# Antibody variants against HypA

The target was HypA, a bacterial hydrogenase maturation factor that helps deliver nickel to hydrogenases. The site combined one face of its N-terminal helix with neighbouring strands and loops, and the binder was an antibody Fv.

Target sequence: MSICEGILQVMEEQAASQQFKRVKSVWLEIGPLAGVELDALRFGFDVVTRDSLADGARLEIIEMPGTAWCLACSKSVPIRQRFDACPECGSFQLQITGGDELRIKELEVD

Starting design: VH: QVQLVQSGAEVKKPGASVKVSCKAFGYVFLFYKTHWVRQAPGQGLEWVGWINMLFGDTNYAQKFQGRVTMTRDTSISTAYMELSRLRSDDTAVYYCARADQESEALDIWGQGTMVTVSS VL: DIQMTQSPSSVSASVGDRVTIACRASESIINNLNWYQQRPGKAPQLLIYAASSLQSGVPSRFSGSGSGTDFTLTINSLQPEDFATYYCQQNLPFPFTFGGGTKLEIK

A model of the two together, with the target as the first chain:
Amino acid sequence: MSICEGILQVMEEQAASQQFKRVKSVWLEIGPLAGVELDALRFGFDVVTRDSLADGARLEIIEMPGTAWCLACSKSVPIRQRFDACPECGSFQLQITGGDELRIKELEVD
Amino acid sequence: QVQLVQSGAEVKKPGASVKVSCKAFGYVFLFYKTHWVRQAPGQGLEWVGWINMLFGDTNYAQKFQGRVTMTRDTSISTAYMELSRLRSDDTAVYYCARADQESEALDIWGQGTMVTVSS
Amino acid sequence: DIQMTQSPSSVSASVGDRVTIACRASESIINNLNWYQQRPGKAPQLLIYAASSLQSGVPSRFSGSGSGTDFTLTINSLQPEDFATYYCQQNLPFPFTFGGGTKLEIK
């Protein structure tokens, strides 16, 4: 199942549940650690949604920050990549707490 | 409805391996982490680890490092946990559970798979 | 690793009673504390997340409170279906760790 097919499936489930028939806009939250190439995502979205309830829908991407919990410092720190060291103490004992998101935040529907 | 359905009970001898499956229904499997938790008979809950369904990366509790392997097949919405070099104290019910995207709480649990290790 | 200590390990109570279960973390986990109910022979079920937030579909007689290191689950007006084992769990940082459980038995 591709990422775009998963997004469409969620929209279809929401349409059945909340009884709308068309999606005009989709907002996604995507973090830098999600490993998603955004241009490929936009292209795949257009292809997958063709002739669906989201045909022609605007895709908006909200880029989320990368954050981790440093076990050595016992605090939240910013990160840019997986496997970064803690910017404050240099420890590699980090646990990602933000930036691996891939989810639908909001739909604009008819 | 949202649910996780696990493979059936297993009886194994010490030194063998076991692979438990966990199939997701009613939600987009790709967008959630799946956790594994075990419970020895009459005992409490013990976290084994998680797998990120999107990337396949994992995090294992230290006591299982080197013996556990978590994998997934996104085409059939199924997570797997394989535990090798089994010993009698691995006898437990093994649960898979979905972590909620925002809270990371384990909001959907499989029915559990009993793994019995005996000679 | 963060150790989670639950007390009591068991409690006997009657239908209609109010029960309080305590959970202590070995270091601050802020509000990253969840509560689960496990009925005999069943999988655990989420009751409370983020220390005090009630999971959808859980009766309002359940409530959670606390932050930092000290947390409490309260069950008001016990019902027959509430006789189960209750576990607290921290979910930051990894590894996730559970309390030892509190078995709630009928008196």

All structures were computed rather than measured, as was each judgement of whether a replacement strengthened, weakened or preserved binding. Binder residues carry the prefix H: for the heavy chain or L: for the light chain, and unprefixed residues belong to HypA. Numbering is sequential along each chain and follows no antibody scheme.

In the starting model, H:Val28, H:Phe31 and H:Leu54 lay against the helix, and H:Phe55 covered Ala34 and Gly35. H:Lys33 formed a salt bridge with Asp100, and H:Gln101 rested on Arg103. From CDR-L3, L:Leu92, L:Pro93 and L:Phe94 met Trp69, Leu71 and Gln95, respectively.

## CDR-L3 and the patch around Trp69

Aspartate in place of L:Leu92 was predicted to disfavor binding. The leucine had packed against Trp69, whereas the variant could not be placed reliably on the target. A short, charged side chain was probably a poor substitute beside the largely nonpolar indole ring, since burying a carboxylate strips it of water. The starting design was kept.

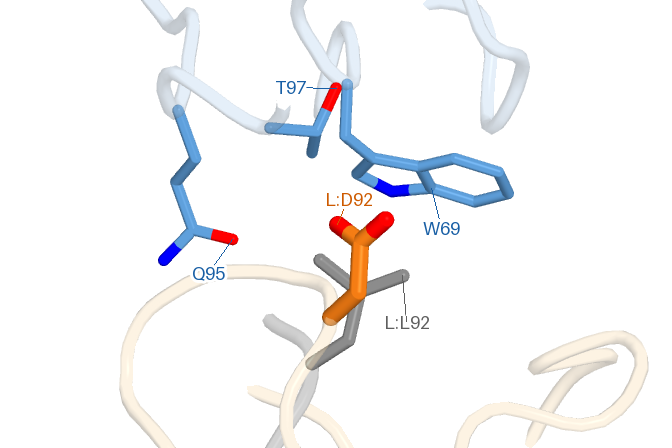
Aspartate in place of L:Leu92, with the old side chain gray, the new one orange and the target's Trp69, Gln95 and Thr97 blue. In every panel, a dashed line is a polar contact in that particular model; a bond that most other predictions lack is treated as absent in the text.

Next came glutamate in place of L:Pro95, which hurt predicted binding. The proline had made no steady contact with HypA, and the variant's position was uncertain, so contacts did not explain the loss. Proline restricts the backbone, and here it may have held the preceding three residues in shape. It stayed.

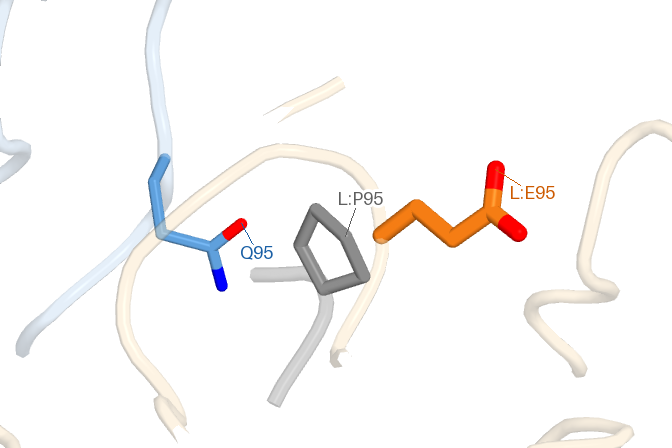
Glutamate in place of L:Pro95, shown with the target's Gln95.

For the variant with asparagine in place of L:Phe94, the interface was predicted to bind worse. The phenylalanine had leaned on Gln95 and hydrogen-bonded to it through its own backbone. No dependable pose showed what asparagine did instead, though it may have lost packing or favored another loop conformation. The replacement was dropped.

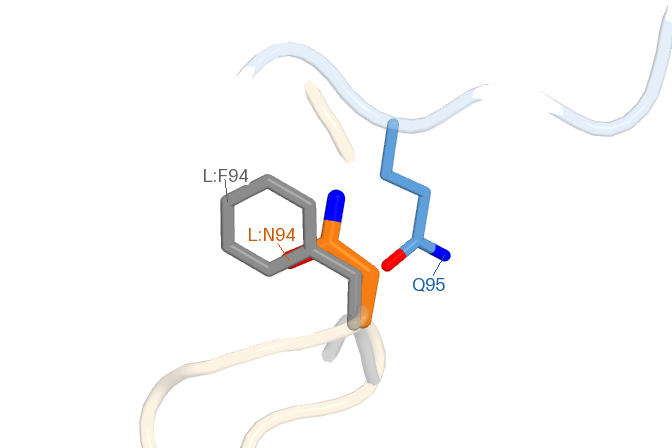
Asparagine in place of L:Phe94, beside the target's Gln95.

When tyrosine in place of H:Asn52, lysine in place of L:Pro93 and serine in place of L:Pro95 were introduced together, the computed verdict was impairment. Of the old residues, only L:Pro93 had steadily touched HypA, at Leu71, and the new contacts were unresolved. Removing two prolines may have loosened CDR-L3, but no single replacement could be blamed, and none was kept.

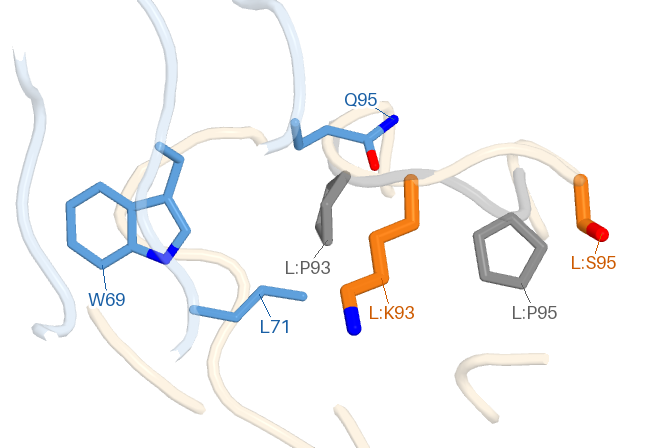
Lysine in place of L:Pro93 and serine in place of L:Pro95, with the target's Trp69, Leu71 and Gln95.

## The heavy-chain loops alongside CDR-L3

Carrying tryptophan in place of H:Phe31, isoleucine in place of H:Phe55 and aspartate in place of H:Gln101, the binder was about unchanged in predicted binding. Its pose shifted, however. Where phenylalanine had met Gly6, Ile7, Val10 and Leu102, tryptophan lay against Arg103 and Ile104. H:Ile55 only grazed Ala34 and Arg82, giving up the packing on Ala34 and Gly35. H:Asp101 turned a packing contact with Arg103 into a salt bridge, and H:Asn52 gained a hydrogen bond to Asp100. The polar gains may have offset lost packing. The starting design remained the best design so far.

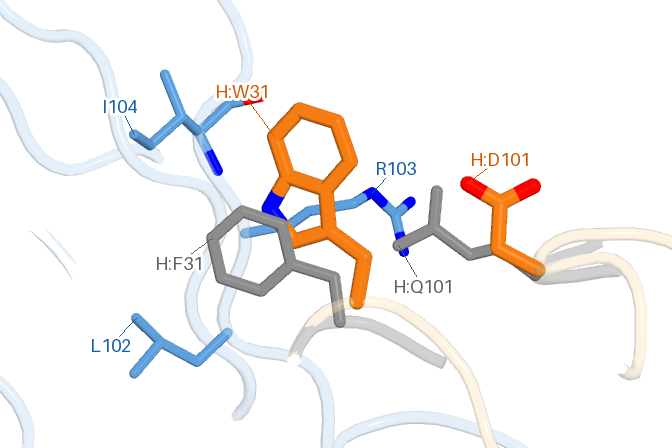
Tryptophan in place of H:Phe31 and aspartate in place of H:Gln101 near the target's Leu102, Arg103 and Ile104, with the old binder laid onto the new pose.

Histidine in place of L:Pro93 disfavored binding in the prediction. Proline had packed against Leu71, and no trustworthy arrangement emerged for histidine. Its polar ring was plausibly a poor match for that aliphatic neighbour, and the variant was set aside.

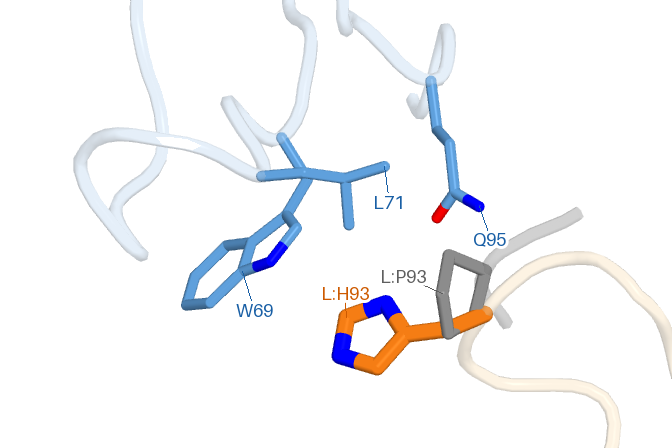
Histidine in place of L:Pro93, with the target's Trp69, Leu71 and Gln95.

The next variant had aspartate in place of H:Gln101 on its own, which made little difference to predicted binding. Glutamine had rested against Arg103. Aspartate could in principle pair with that arginine, but this model was too uncertain to confirm the salt bridge seen earlier. Glutamine was retained.

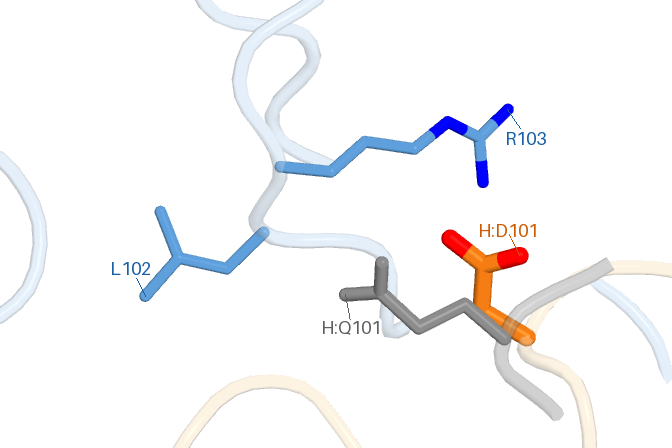
Aspartate in place of H:Gln101, near the target's Leu102 and Arg103.

With alanine in place of H:Lys33, the interface was expected to bind worse. The lysine had paired with Asp100, which a methyl side chain cannot do. Loss of that charge pair was the likely cause, although the variant had no reliable pose. The lysine stayed.

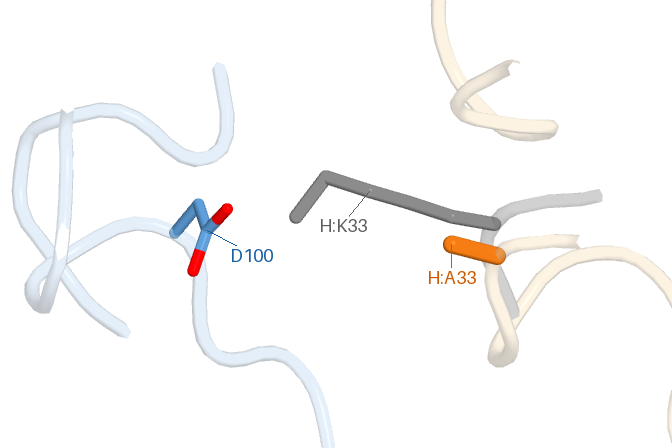
Alanine in place of H:Lys33, with the target's Asp100.

When phenylalanine was put in place of L:Leu92, the predicted result was weaker binding. Leucine had packed on Trp69, and the ring could not be located with confidence. As both aspartate and phenylalanine had fared worse, this position seemed to depend on shape as well as nonpolar character. Leucine was kept.

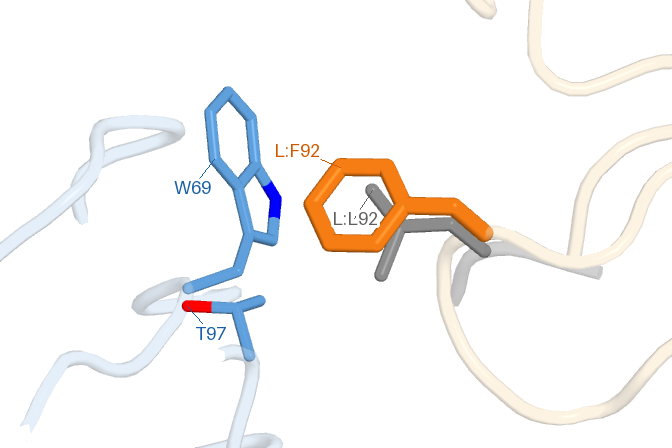
Phenylalanine in place of L:Leu92, with the target's Trp69 and Thr97.

Carrying phenylalanine in place of H:Tyr27, histidine in place of H:Phe31 and tyrosine in place of L:Leu92, the binder was impaired in computed binding. H:Tyr27 had lacked a steady contact, but H:Phe31 had covered the helix and Leu102, and L:Leu92 had met Trp69. The new pose was doubtful. More polar rings at two nonpolar contacts could have accounted for the loss, but their effects were not separated. The starting design still stood.

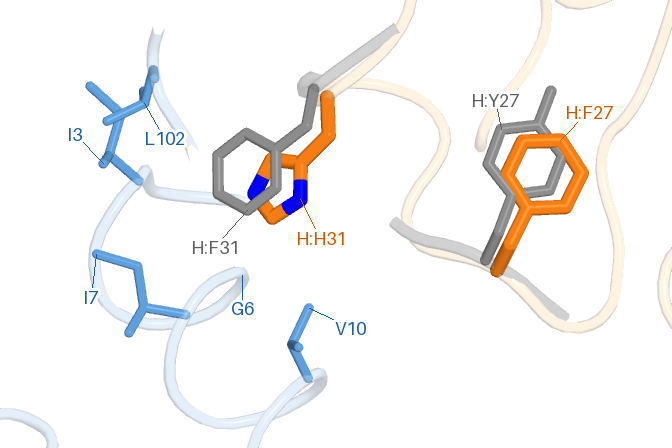
Histidine in place of H:Phe31 and phenylalanine in place of H:Tyr27 near the target's Ile3, Gly6, Ile7, Val10 and Leu102, with the variant laid onto the earlier design's pose.

## The Ala34 loop and the Gln95 strand

Valine in place of H:Phe55, within CDR-H2, was predicted to favor binding by a large margin. The phenylalanine had spread over Ala34 and Gly35, while valine packed against Ala34 alone. A gain despite the smaller footprint suggested that the ring had been too bulky to let the binder settle against this loop. Isoleucine had been tried here only with other replacements, which could have masked a similar benefit. The valine variant became the best design so far.

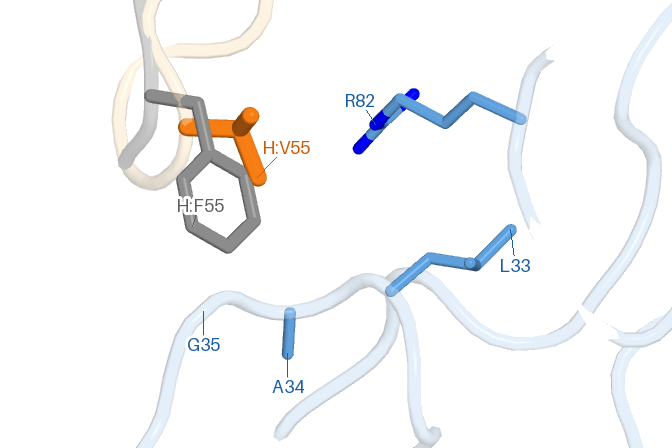
Valine in place of H:Phe55, with the target's Leu33, Ala34, Gly35 and Arg82.

On that background came isoleucine in place of L:Phe94. It left predicted binding much the same. Both residues packed against Gln95 and made the same backbone hydrogen bond to it, so the aromatic ring appeared dispensable. Isoleucine was not carried forward.

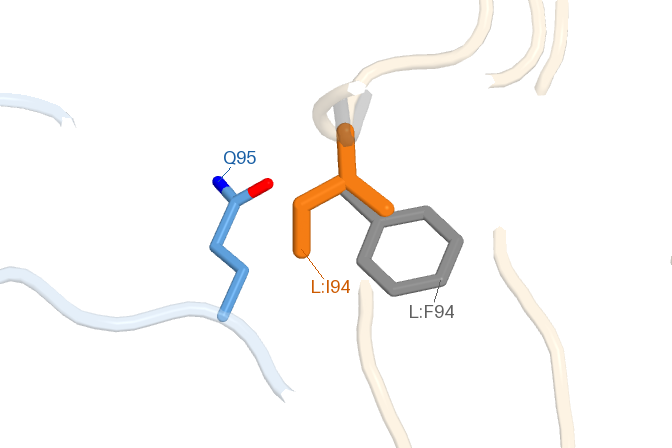
Isoleucine in place of L:Phe94, beside the target's Gln95.

For the variant with isoleucine in place of L:Pro93, the modelled interface bound better. In the best design so far, proline had only brushed Trp69, Leu71 and Gln95. Isoleucine packed against Trp69 and Leu71, probably because it reached farther while remaining nonpolar, unlike the earlier histidine. Elsewhere, H:Glu104 came close to Asp100, a potentially repulsive pairing of negative charges. The replacement was kept alongside H:Val55.

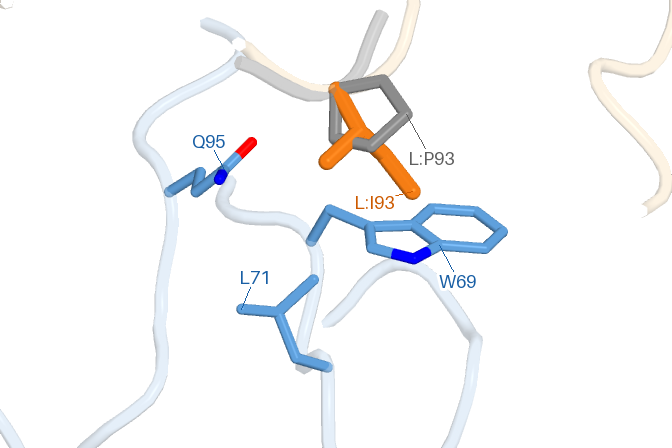
Isoleucine in place of L:Pro93, with the target's Trp69, Leu71 and Gln95.

## The stretch from Asp100 to Arg103

When tryptophan was introduced in place of H:Gln101, the computed verdict was severe impairment. By this stage the glutamine hydrogen-bonded to the backbone of Leu102, bonded to Arg103 through its own backbone and packed against that arginine. Tryptophan kept only the packing. Its bulk presumably disrupted the close polar fit along the strand, and the disappearance of the like-charge contact between H:Glu104 and Asp100 did not make up for it. Glutamine stayed.

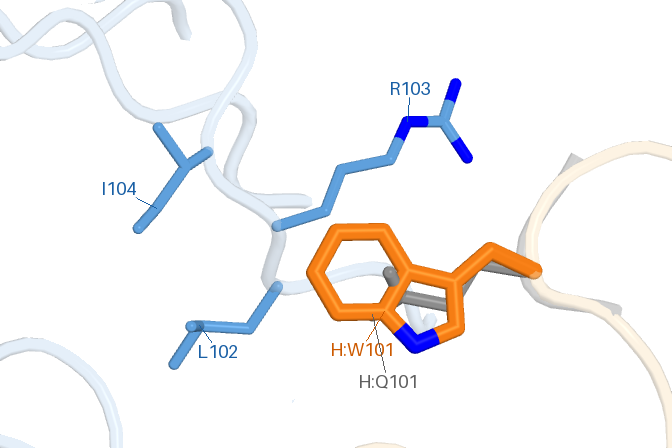
Tryptophan in place of H:Gln101, with the target's Leu102, Arg103 and Ile104.

Carrying asparagine in place of H:Val55, lysine in place of H:Glu104 and serine in place of L:Phe94, the binder improved on the best design so far in predicted binding. Asparagine kept the packing on Ala34 and added hydrogen bonds to the backbone of Leu33 and Ala34. Lysine exchanged the like-charge approach to Asp100 for a salt bridge with Glu101. Serine gave up packing on Gln95 but preserved the backbone hydrogen bond.

Nearby contacts changed too. H:Lys33 gained a salt bridge with Glu101, H:Leu54 packed against that same glutamate, and the hydrogen bond from H:Asn52 to Asp100 moved to the aspartate's backbone. H:Gln101 lost its backbone bond to Arg103. Better charge matching and added hydrogen bonds were plausible reasons for the gain, but no replacement was tested alone. All three were carried forward.

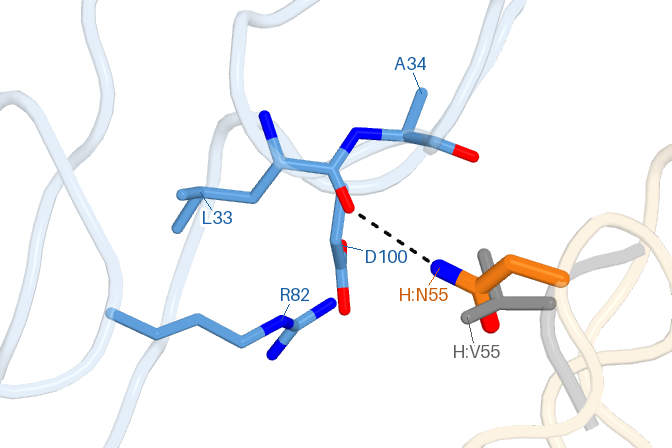
Asparagine in place of H:Val55, with the target's Leu33, Ala34, Arg82 and Asp100.

## Nonpolar positions in CDR-H1 and CDR-L3

Isoleucine in place of H:Phe29, within CDR-H1, favored binding in the prediction. Neither residue touched HypA steadily, and the only contact change was that H:Leu54 no longer packed on Ala34, so the contacts left the gain unexplained. An indirect effect on the shape of CDR-H1 was possible. This variant became the best design so far.

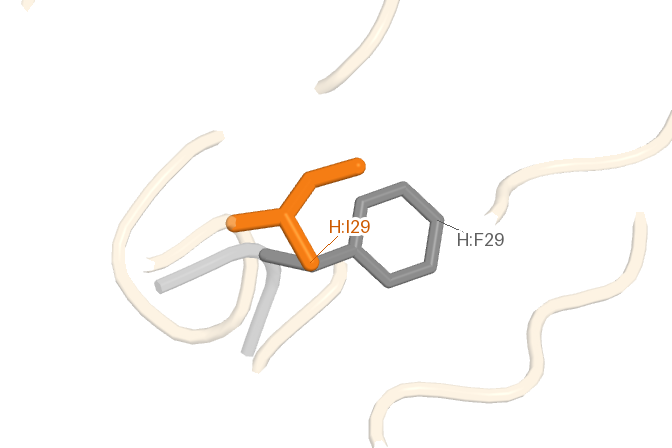
Isoleucine in place of H:Phe29, with no target residue close enough to be drawn.

Then came leucine in place of L:Ile93, which did not appreciably change predicted binding. Isoleucine by now packed against Trp69, Leu71 and Gln95, and leucine met the same partners. The patch seemed to accept an aliphatic side chain of this size with either branching pattern. Isoleucine was retained.

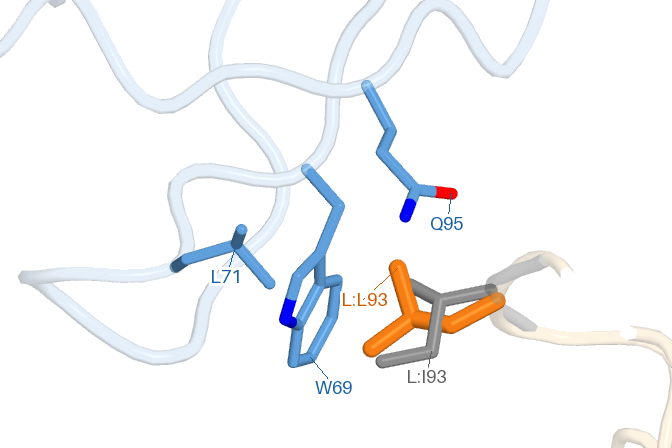
Leucine in place of L:Ile93, with the target's Trp69, Leu71 and Gln95.

For the variant with tyrosine in place of H:Phe31, the interface was predicted to bind far worse. Phenylalanine had nestled against Gly6, Ile7, Val10 and Leu102. Tyrosine hydrogen-bonded to the backbone of Ile3 and Ile7 but packed only on Gly6 and Leu102. H:Leu54 also lost its contact with Leu102, while L:Ser94 gained a hydrogen bond to Gln95. Fitting a hydroxyl into this nonpolar spot probably cost more in packing and lost hydration than the new bonds repaid. Phenylalanine stayed.

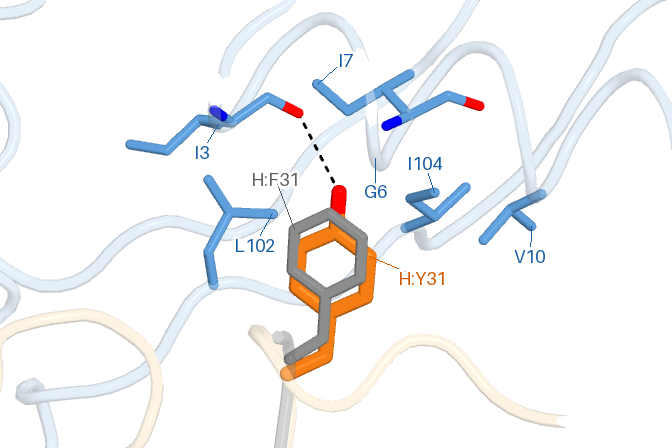
Tyrosine in place of H:Phe31, with the target's Ile3, Gly6, Ile7, Val10, Leu102 and Ile104.

## The whole interface

The best design overall differed from the start by H:Ile29, H:Asn55, H:Lys104, L:Ile93 and L:Ser94. It was predicted to bind far better than the starting design, and its interface was modelled with confidence.

Final design: VH: QVQLVQSGAEVKKPGASVKVSCKAFGYVILFYKTHWVRQAPGQGLEWVGWINMLNGDTNYAQKFQGRVTMTRDTSISTAYMELSRLRSDDTAVYYCARADQESKALDIWGQGTMVTVSS VL: DIQMTQSPSSVSASVGDRVTIACRASESIINNLNWYQQRPGKAPQLLIYAASSLQSGVPSRFSGSGSGTDFTLTINSLQPEDFATYYCQQNLISPFTFGGGTKLEIK

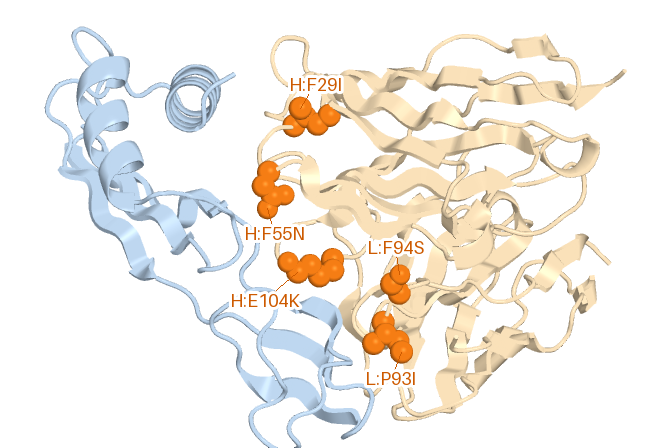
The whole final complex, with the target pale blue, the binder pale orange and the side chains that differ from the start as orange spheres.

Against the helix, the predictions favored a nonpolar surface, with H:Phe31 on Gly6, Ile7, Val10 and nearby Leu102, flanked by H:Val28, H:Leu30 and H:Leu54. Around Trp69 and Leu71 they favored aliphatic side chains: leucine at L:92 and isoleucine or leucine at L:93, with L:Ile30 also touching Trp69. At L:94, the backbone bond to Gln95 persisted with phenylalanine, isoleucine or serine, although the poorer asparagine variant suggested that the side chain still mattered. Away from direct contact, isoleucine at H:29 and proline at L:95 were preferred.

For the polar part of the site, the favored design set H:Lys33 and H:Lys104 against the acidic pair Asp100 and Glu101, H:Asp57 against Arg82 and H:Glu102 against Arg103. It also hydrogen-bonded to target backbone through H:Asn52, H:Asn55, H:Gln101 and the framework residue H:Thr74. Beside Ala34, the predictions favored a compact residue at H:55, either valine or, as part of a combined change, asparagine.

The predictions argued against phenylalanine at H:55 or L:92, tryptophan at H:101 and removal of the charge at H:33. They also disfavored polar groups at the nonpolar contacts, namely aspartate at L:92, histidine at L:93 and especially tyrosine at H:31, even though its hydroxyl found hydrogen-bond partners.